Designing a minibinder against Leuconostoc acylphosphatase

The target is acylphosphatase from Leuconostoc.

Target sequence: MVSYQINVYGRVQGVGFRWFTQQAAERHHISGWVRNKTDGSVEMAIQGEPAAIDRFLTIIAAGPGAYSHVTQLVKTPIAPFEGKNFTIR

Starting minibinder: SPLITLEVEGEDVSLKLAPGMSEEEKEIAFRILVVIQAIAQKILEKYESKLSPVEVYQVRLLRDSALDLIGALSNLSSEEVFKILDEVKKRL

Predicted complex (target, then binder):
């Protein structure tokens, strides 16, 4: 299990990004949460198996289609956390 | 009891669905959420400069909370959902 804080920049709010992220997290058994920040970015905490995290982040970087555009994704290691669900805050 | 409720905690705004909705109630909720999203988006496009920073933040959260619930209620792809949203927005 590995755990990260992720900051996602680009056109990522108003495009269904949190819903898309939750769906991807559930499919890949990623626990944590996602929220919108006031600066227009999306922040998440994620935890899962290293290979699942890699697949998840590839999906997140591609985004939910024609209305979104991810320009930057910043990954920072964090301490493990409790819980198996993935929530939208 | 309402199908959709608004929760406010400090500056944060979110929408919640009633538990245990029938399929008919889900369809009604979906239609309402589409209108909420479209109105919120139109407000941002037309009036953002007339709103305080907190009001802008709250309208953005309302729009995005509606999108979260539209996603949760539908079997549609992102692309299909946004086609519907664009059509509704054109009529506002």
């Amino acid at each position: 299990m590995v755990s990260y804080q992720i900051n996602v920049y680009g056109r990522v709010q108003g495009v269904g990004f949190r819903w898309f992220t939750q769906q991807a997290a559930e499919r890949h058994h990623i626990s944590g949460w996602v929220r919108n920040k006031t600066d227009g970015s999306v922040e998440m905490a994620i935890q899962g198996e290293p290979a699942a995290i890699d697949r998840f982040l590839t999906i997140i970087a591609a985004g939910p289609g024609a209305y979104s555009h991810v320009t930057q994704l910043v990954k920072t290691p964090i301490a493990p956390f409790e819980g198996k669900n993935f929530t939208i805050r | 009891s309402p199908l959709i409720t608004l929760e406010v905690e400090g500056e944060d705004v979110s929408l919640k669905l009633a538990p245990g909705m029938s399929e008919e109630e889900k369809e009604i909720a979906f239609r309402i959420l589409v209108v909420i999203q479209a109105i919120a988006q139109k407000i941002l496009e037309k009036y953002e400069s007339k709103l305080s920073p907190v009001e802008v933040y709250q309208v953005r959260l309302l729009r995005d909370s509606a999108l979260d619930l539209i996603g949760a209620l539908s079997n549609l792809s992102s692309e299909e959902v946004f086609k519907i949203l664009d059509e509704v927005k054109k009529r506002l």

All structures and binding changes here are predictions from a computational model, and none has been measured.

The first candidate carries Tyr57→Phe in the binder's second helix, and it is predicted to improve binding over the starting design. The tyrosine rests against target Thr38, while the phenylalanine reaches both Thr38 and Lys37. Only the hydroxyl is removed, so a plain ring probably fits better against the nonpolar parts of these side chains. This candidate becomes the reference, the best design so far, on which further changes are made and judged.

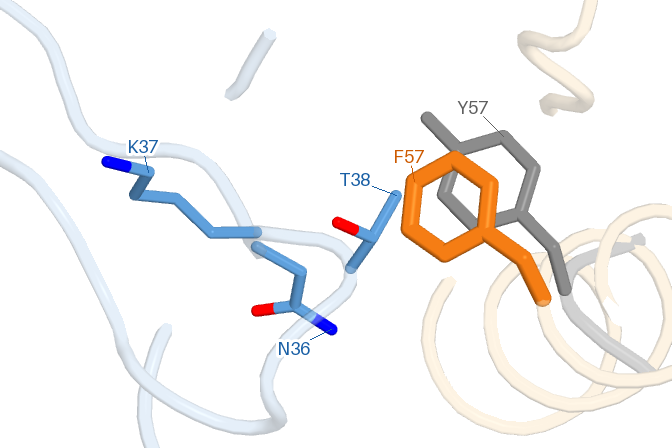
Tyr57→Phe near target Asn36, Lys37 and Thr38, with the old side chain gray, the new one orange and target residues blue. These views use one predicted model apiece and draw its polar contacts as dashes; the discussion ignores those that don't recur across predictions.

Next comes Asp68→Tyr, further along the same helix, and the modelled interaction gets much weaker. The aspartate forms a salt bridge with target Arg18 and touches Ile88. With tyrosine, the binder cannot be placed with confidence. Losing the negative charge is a likely cause, and the added bulk may contribute. Asp68 stays.

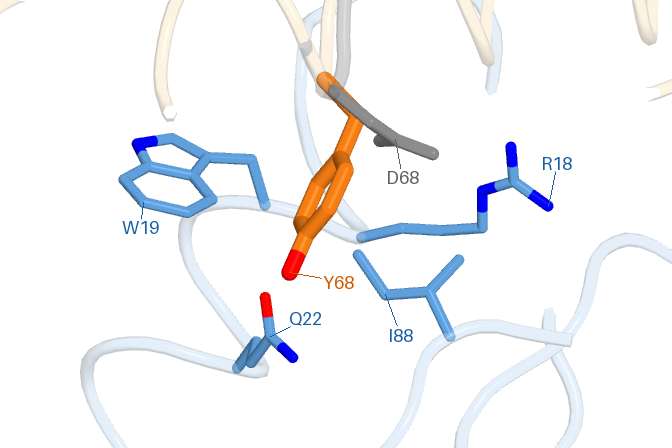
Asp68→Tyr laid onto the reference pose, with target Arg18, Trp19, Gln22 and Ile88.

Asp64→Leu, one helical turn earlier, scores far below the reference. Binder Asp64 hydrogen bonds to target Asn36 and to the backbone of target Gly14. Leucine has a similar branched shape, but its side chain cannot hydrogen bond, which may be why no reliable binding arrangement emerges. The change is dropped.

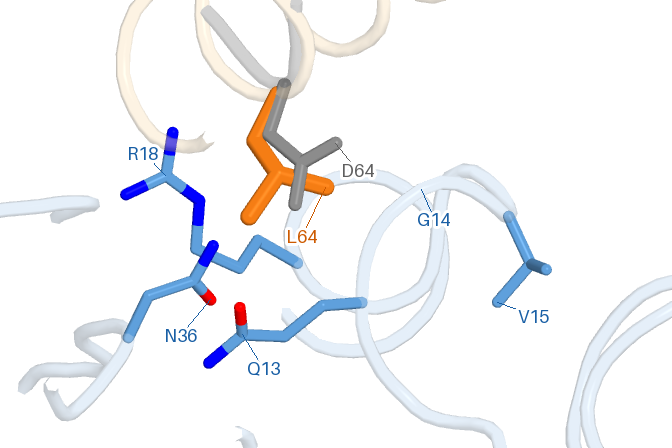
Asp64→Leu laid onto the reference pose, with target Gln13, Gly14, Val15, Arg18 and Asn36.

Asp68→Arg is predicted to impair binding severely and is set aside. It puts a positive charge where the binder had a negative partner for target Arg18, and the binder's position becomes uncertain. Repulsion between the arginines plausibly compounds the loss of the salt bridge.

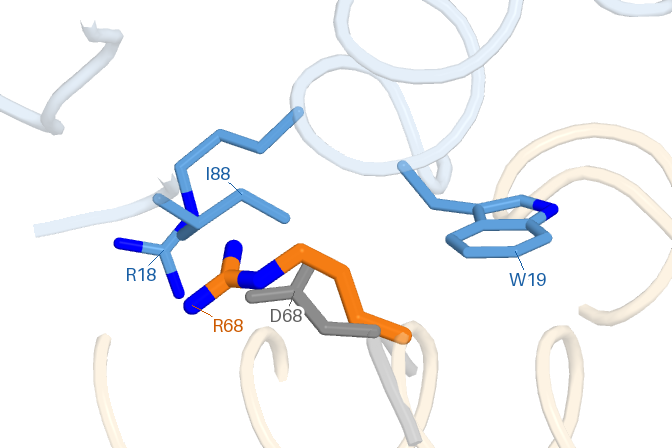
Asp68→Arg superimposed on the reference pose, beside target Arg18, Trp19 and Ile88.

With Arg63→Phe, also in the second helix, the modelled interaction gets stronger. Arginine lies against target Gly14, and phenylalanine extends that contact to Val15, a reasonable partner for a hydrophobic ring. The binder also shifts. Its Phe57 picks up target Gln13 and Asn36 and its Arg60 meets Gln13, while its Leu67 leaves target Gly14 and its Phe82 leaves Val15. The gain could come from the ring itself or from this resettling. The candidate becomes the reference.

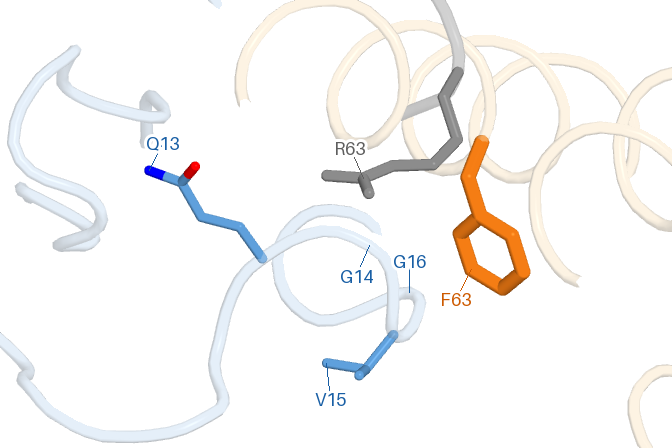
Arg63→Phe beside target Gln13, Gly14, Val15 and Gly16.

The candidate with Phe57→Asp scores far below this reference. The binder's ring had been lying across target Gln13, Asn36, Lys37 and Thr38, and with aspartate there is no dependable model of the complex. A short, charged side chain presumably cannot cover that surface, even with a target lysine nearby. Phe57 is retained.

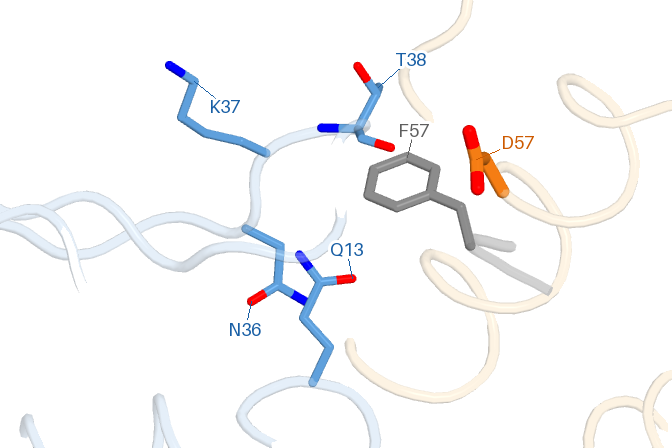
Phe57→Asp with target Gln13, Asn36, Lys37 and Thr38.

Glu11→Leu in a binder loop and Ser65→Trp in the second helix are together predicted to weaken binding greatly. The original residues only graze the target, Glu11 at Thr38 and Ser65 at Arg18, yet the candidate has no convincing docked position. Tryptophan might crowd target Arg18, but the effects of the two changes cannot be separated. Neither is kept.

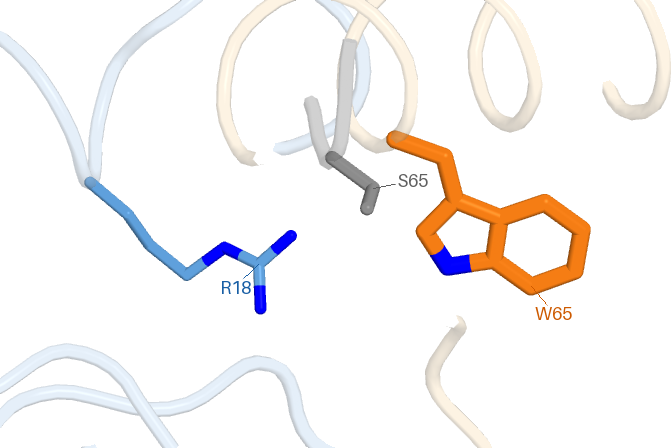
Ser65→Trp next to target Arg18.

Asp64→Trp makes the modelled interaction much weaker. In the current reference, the aspartate hydrogen bonds to the backbone of target Gly14, Val15 and Gly16, as well as to Asn36. This loop appears to cradle a small carboxylate, a role that a bulky indole is poorly suited to fill. The model cannot settle on a placement with tryptophan, and the reference stands.

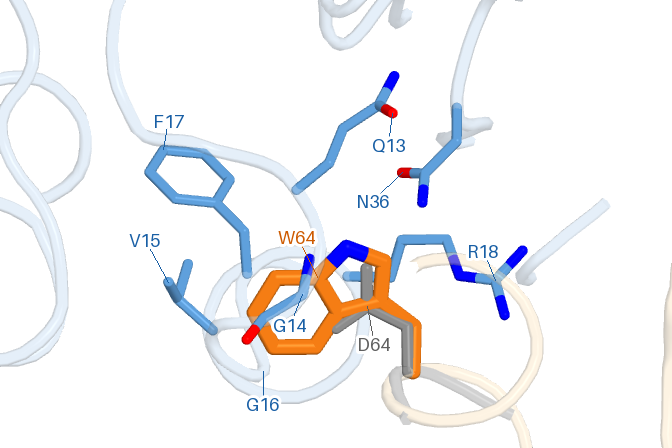
Asp64→Trp laid onto the reference pose, with target Gln13 through Arg18 and Asn36.

Asp68→Val scores far below the reference and is discarded. Valine cannot replace the salt bridge to target Arg18, whatever it might offer the hydrophobic Ile88 nearby, and the predicted complex is unreliable. Since a small side chain fares badly here too, the missing charge looks a better explanation than bulk alone.

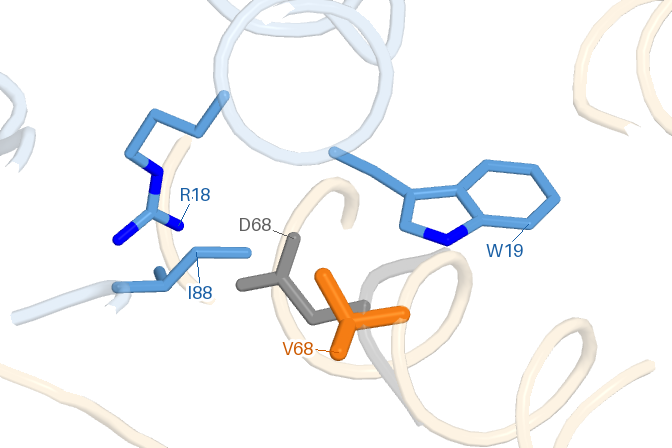
Asp68→Val with target Arg18, Trp19 and Ile88.

Pairing Ser65→Ala with Asp86→Ala, in the binder's third helix, is predicted to impair binding. Position 65 brushes target Arg18 with either side chain. At position 86, the hydrogen bond to target Tyr67 disappears, and binder Phe82 also loses its contact with that tyrosine. This suggests a looser hold by the third helix, although neither change is tested alone. Both are left behind.

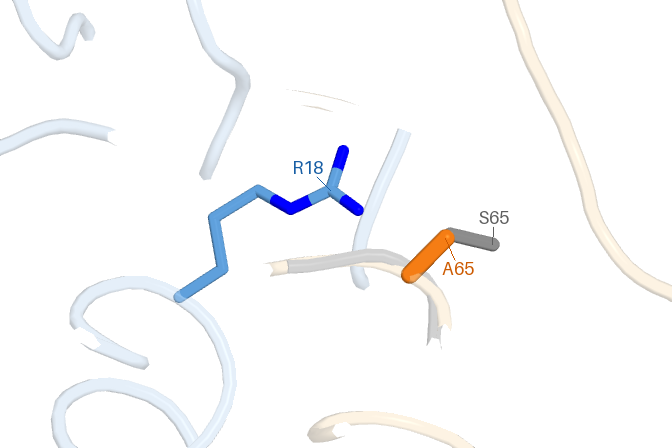
Ser65→Ala next to target Arg18.

Gly71→Phe, in the second helix, is predicted to strengthen binding. Glycine hardly reaches target Trp19, whereas phenylalanine sits against Gly16, Trp19 and Phe20. The binder moves as well: its Leu67 gains target Val15 and its Ser78 gains Ala66 and Tyr67, while its Phe57 leaves target Gln13 and its Arg60 leaves Gln13 and Gly14. The likely benefit is that a ring now covers an aromatic patch that glycine left open. This is the new reference.

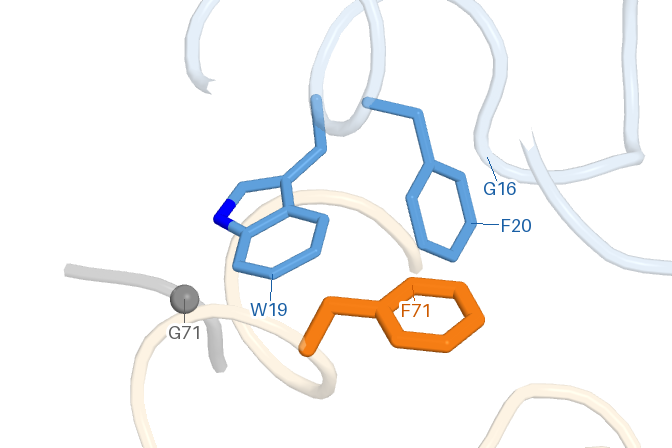
Gly71→Phe with target Gly16, Trp19 and Phe20.

With Phe57→Gln, the modelled interaction gets much weaker. Phenylalanine spans target Asn36, Lys37 and Thr38, but glutamine keeps only Thr38. Binder Leu61 also loses target Asn36, though binder Leu67 gains Gly14. A flexible polar side chain seems a poor substitute for the broad face of a ring, and Phe57 stays.

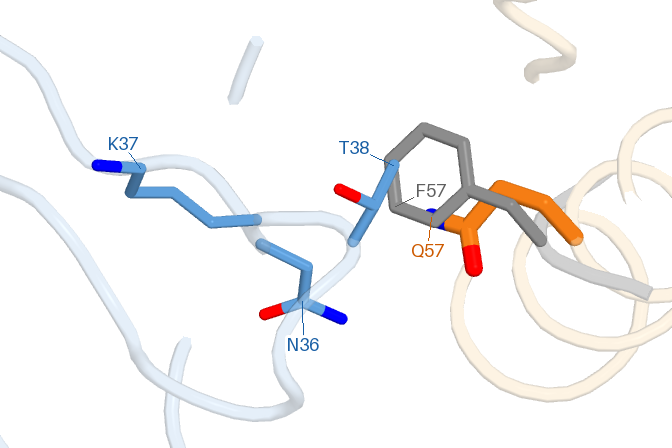
Phe57→Gln beside target Asn36, Lys37 and Thr38.

Lys16→Val, in the binder's second strand, scores about level with the reference. Neither side chain makes lasting contact with the target, which fits the lack of effect. The change is not carried forward.

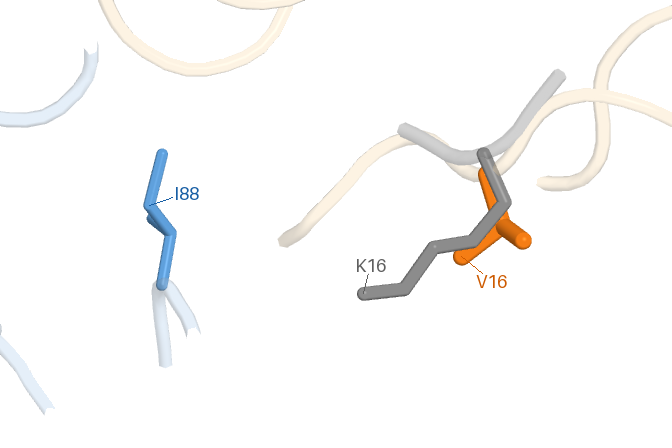
Lys16→Val shown with target Ile88.

The next candidate combines Phe63→Arg with Leu67→Ile in the second helix, and it scores above the reference. Position 63, now back to its starting residue, touches target Gly14 either way. At position 67, leucine's contacts with target Val15 and Gly16 give way to isoleucine's with Gly14. These contacts do not readily explain the gain, and neither change can take the credit alone. Both go into the new reference.

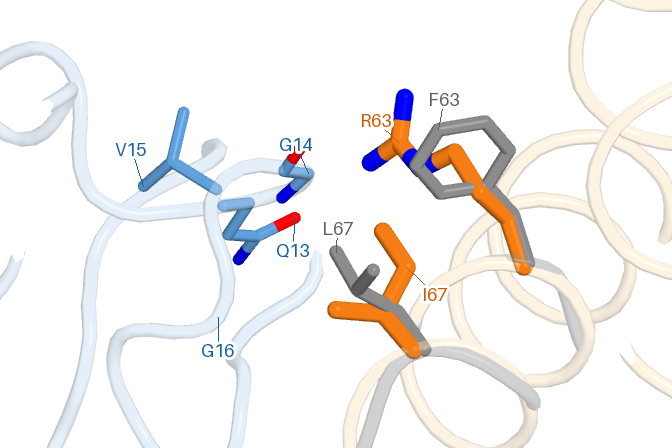
Leu67→Ile and Phe63→Arg with target Gln13, Gly14, Val15 and Gly16.

Phe57→Leu together with Arg63→Phe is predicted to weaken binding sharply. In the reference, Phe57 rests on target Lys37 and Thr38 and Arg63 on target Gly14, but the candidate yields no trustworthy arrangement. Losing the ring at 57 would fit the earlier results there. However, phenylalanine at 63 now has Ile67 as a neighbour and may behave differently than before, so the cause remains open. The pair is dropped.

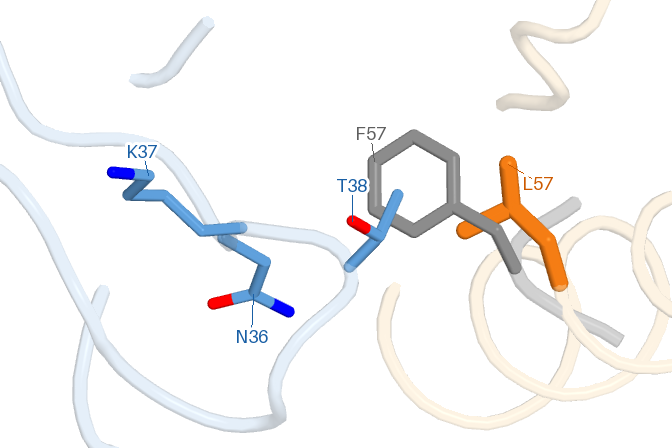
Phe57→Leu beside target Asn36, Lys37 and Thr38.

Leu61→Tyr, in the second helix, scores far below the reference. Leucine only skims target Arg18 and Asn36. Tyrosine hydrogen bonds to target Arg18 and the backbone of Arg89, and presses against Asn36 and Arg89. Binder Asp12 also gains a salt bridge to target Arg35, and binder Phe82 reaches Gly14. The contacts do not explain the loss, a reminder that a busier interface need not be predicted to bind better. Leu61 stays.

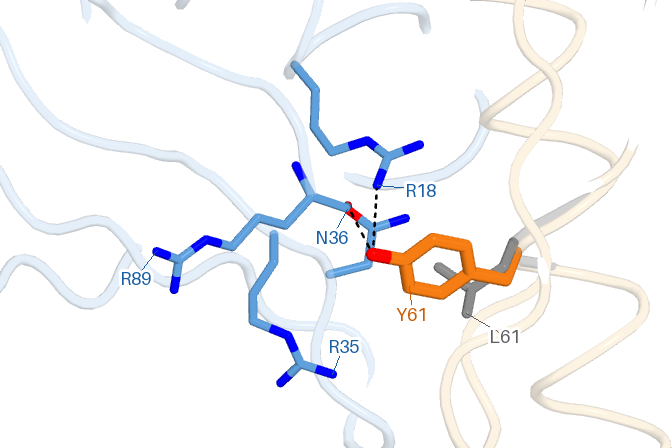
Leu61→Tyr with target Arg18, Arg35, Asn36 and Arg89.

Ala72→Glu leaves the modelled interaction essentially unchanged. This second-helix alanine sits against target Trp19, which glutamate touches only lightly, and binder Glu79 loses its contact with target Ala66. Those contacts seem to tolerate some loosening. The reference keeps its alanine.

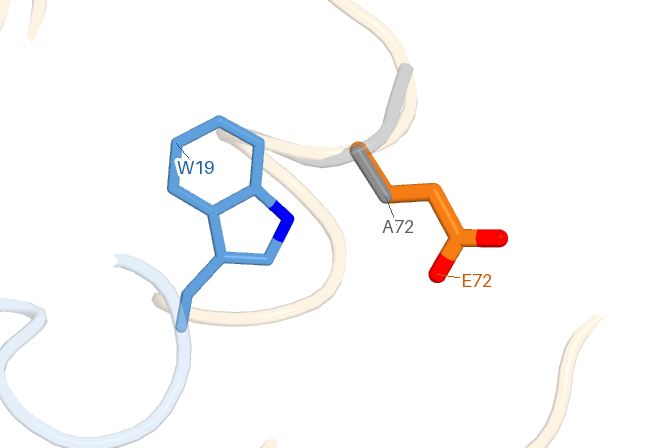
Ala72→Glu next to target Trp19.

Glu79→Gln, in the third helix, scores about the same as the reference and is not adopted. Glutamate leans on target Ala66, while glutamine just brushes Ala66 and Tyr67. With no salt bridge at stake, the charge here appears to matter little.

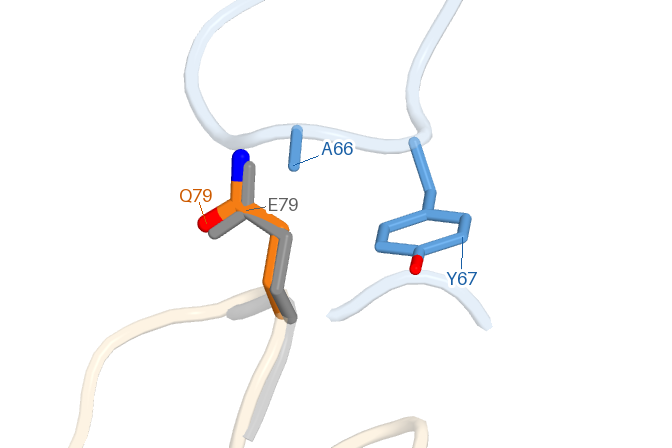
Glu79→Gln with target Ala66 and Tyr67.

Asp64→Met is predicted to impair binding heavily. The aspartate hydrogen bonds to the target's Gly14 backbone and Asn36, and with methionine the binder has no well-defined placement. Even a flexible hydrophobic side chain does not substitute, which again points to a need for those polar contacts. The reference is unchanged.

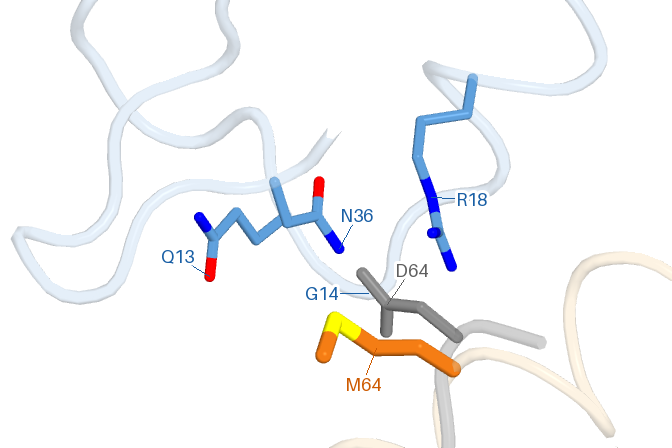
Asp64→Met laid onto the reference pose, with target Gln13, Gly14, Arg18 and Asn36.

The best design overall carries Tyr57→Phe, Leu67→Ile and Gly71→Phe, with position 63 back at its original arginine. It scores far above the starting design, and its interface is predicted with confidence.

Final minibinder: SPLITLEVEGEDVSLKLAPGMSEEEKEIAFRILVVIQAIAQKILEKYESKLSPVEVFQVRLLRDSAIDLIFALSNLSSEEVFKILDEVKKRL

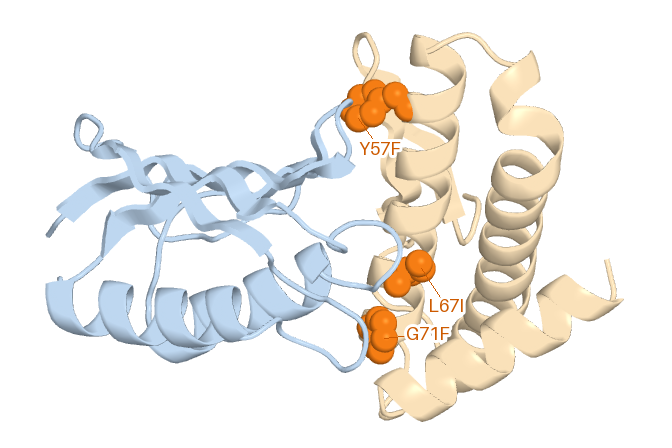
The whole final complex, with the target pale blue, the binder pale orange and the side chains that differ from the start as orange spheres.

For this target, the predictions favor a binder helix with two aspartates at the centre of its binding face. Asp64 hydrogen bonds to the target's Gly14 backbone and Asn36, and Asp68 pairs with target Arg18 while also hydrogen bonding to the backbone of Trp19. Every replacement tried at either position is predicted to weaken binding greatly, although glutamate and small polar residues are untested.

On either side of these aspartates, the predictions favor aromatic rings: Phe57 against target Lys37 and Thr38, and Phe71 against target Trp19 and Phe20. Binder Arg63 and Ile67 lie over target Gly14 and are supported as a pair, since phenylalanine scores above arginine at 63 in an earlier setting. The third helix adds Ser78, Glu79 and Phe82, which between them cover target Ala66, Tyr67 and Val15. Binder Asp86 is probably worth keeping too, though the evidence comes from a double change.

The predictions argue against hydrophobic residues at binder positions 64 and 68, a positive charge at 68, aspartate or glutamine at 57, and tyrosine at 61. Positions 16, 72 and 79 each accept the one change tried with little predicted effect, so they look like the safer places to vary.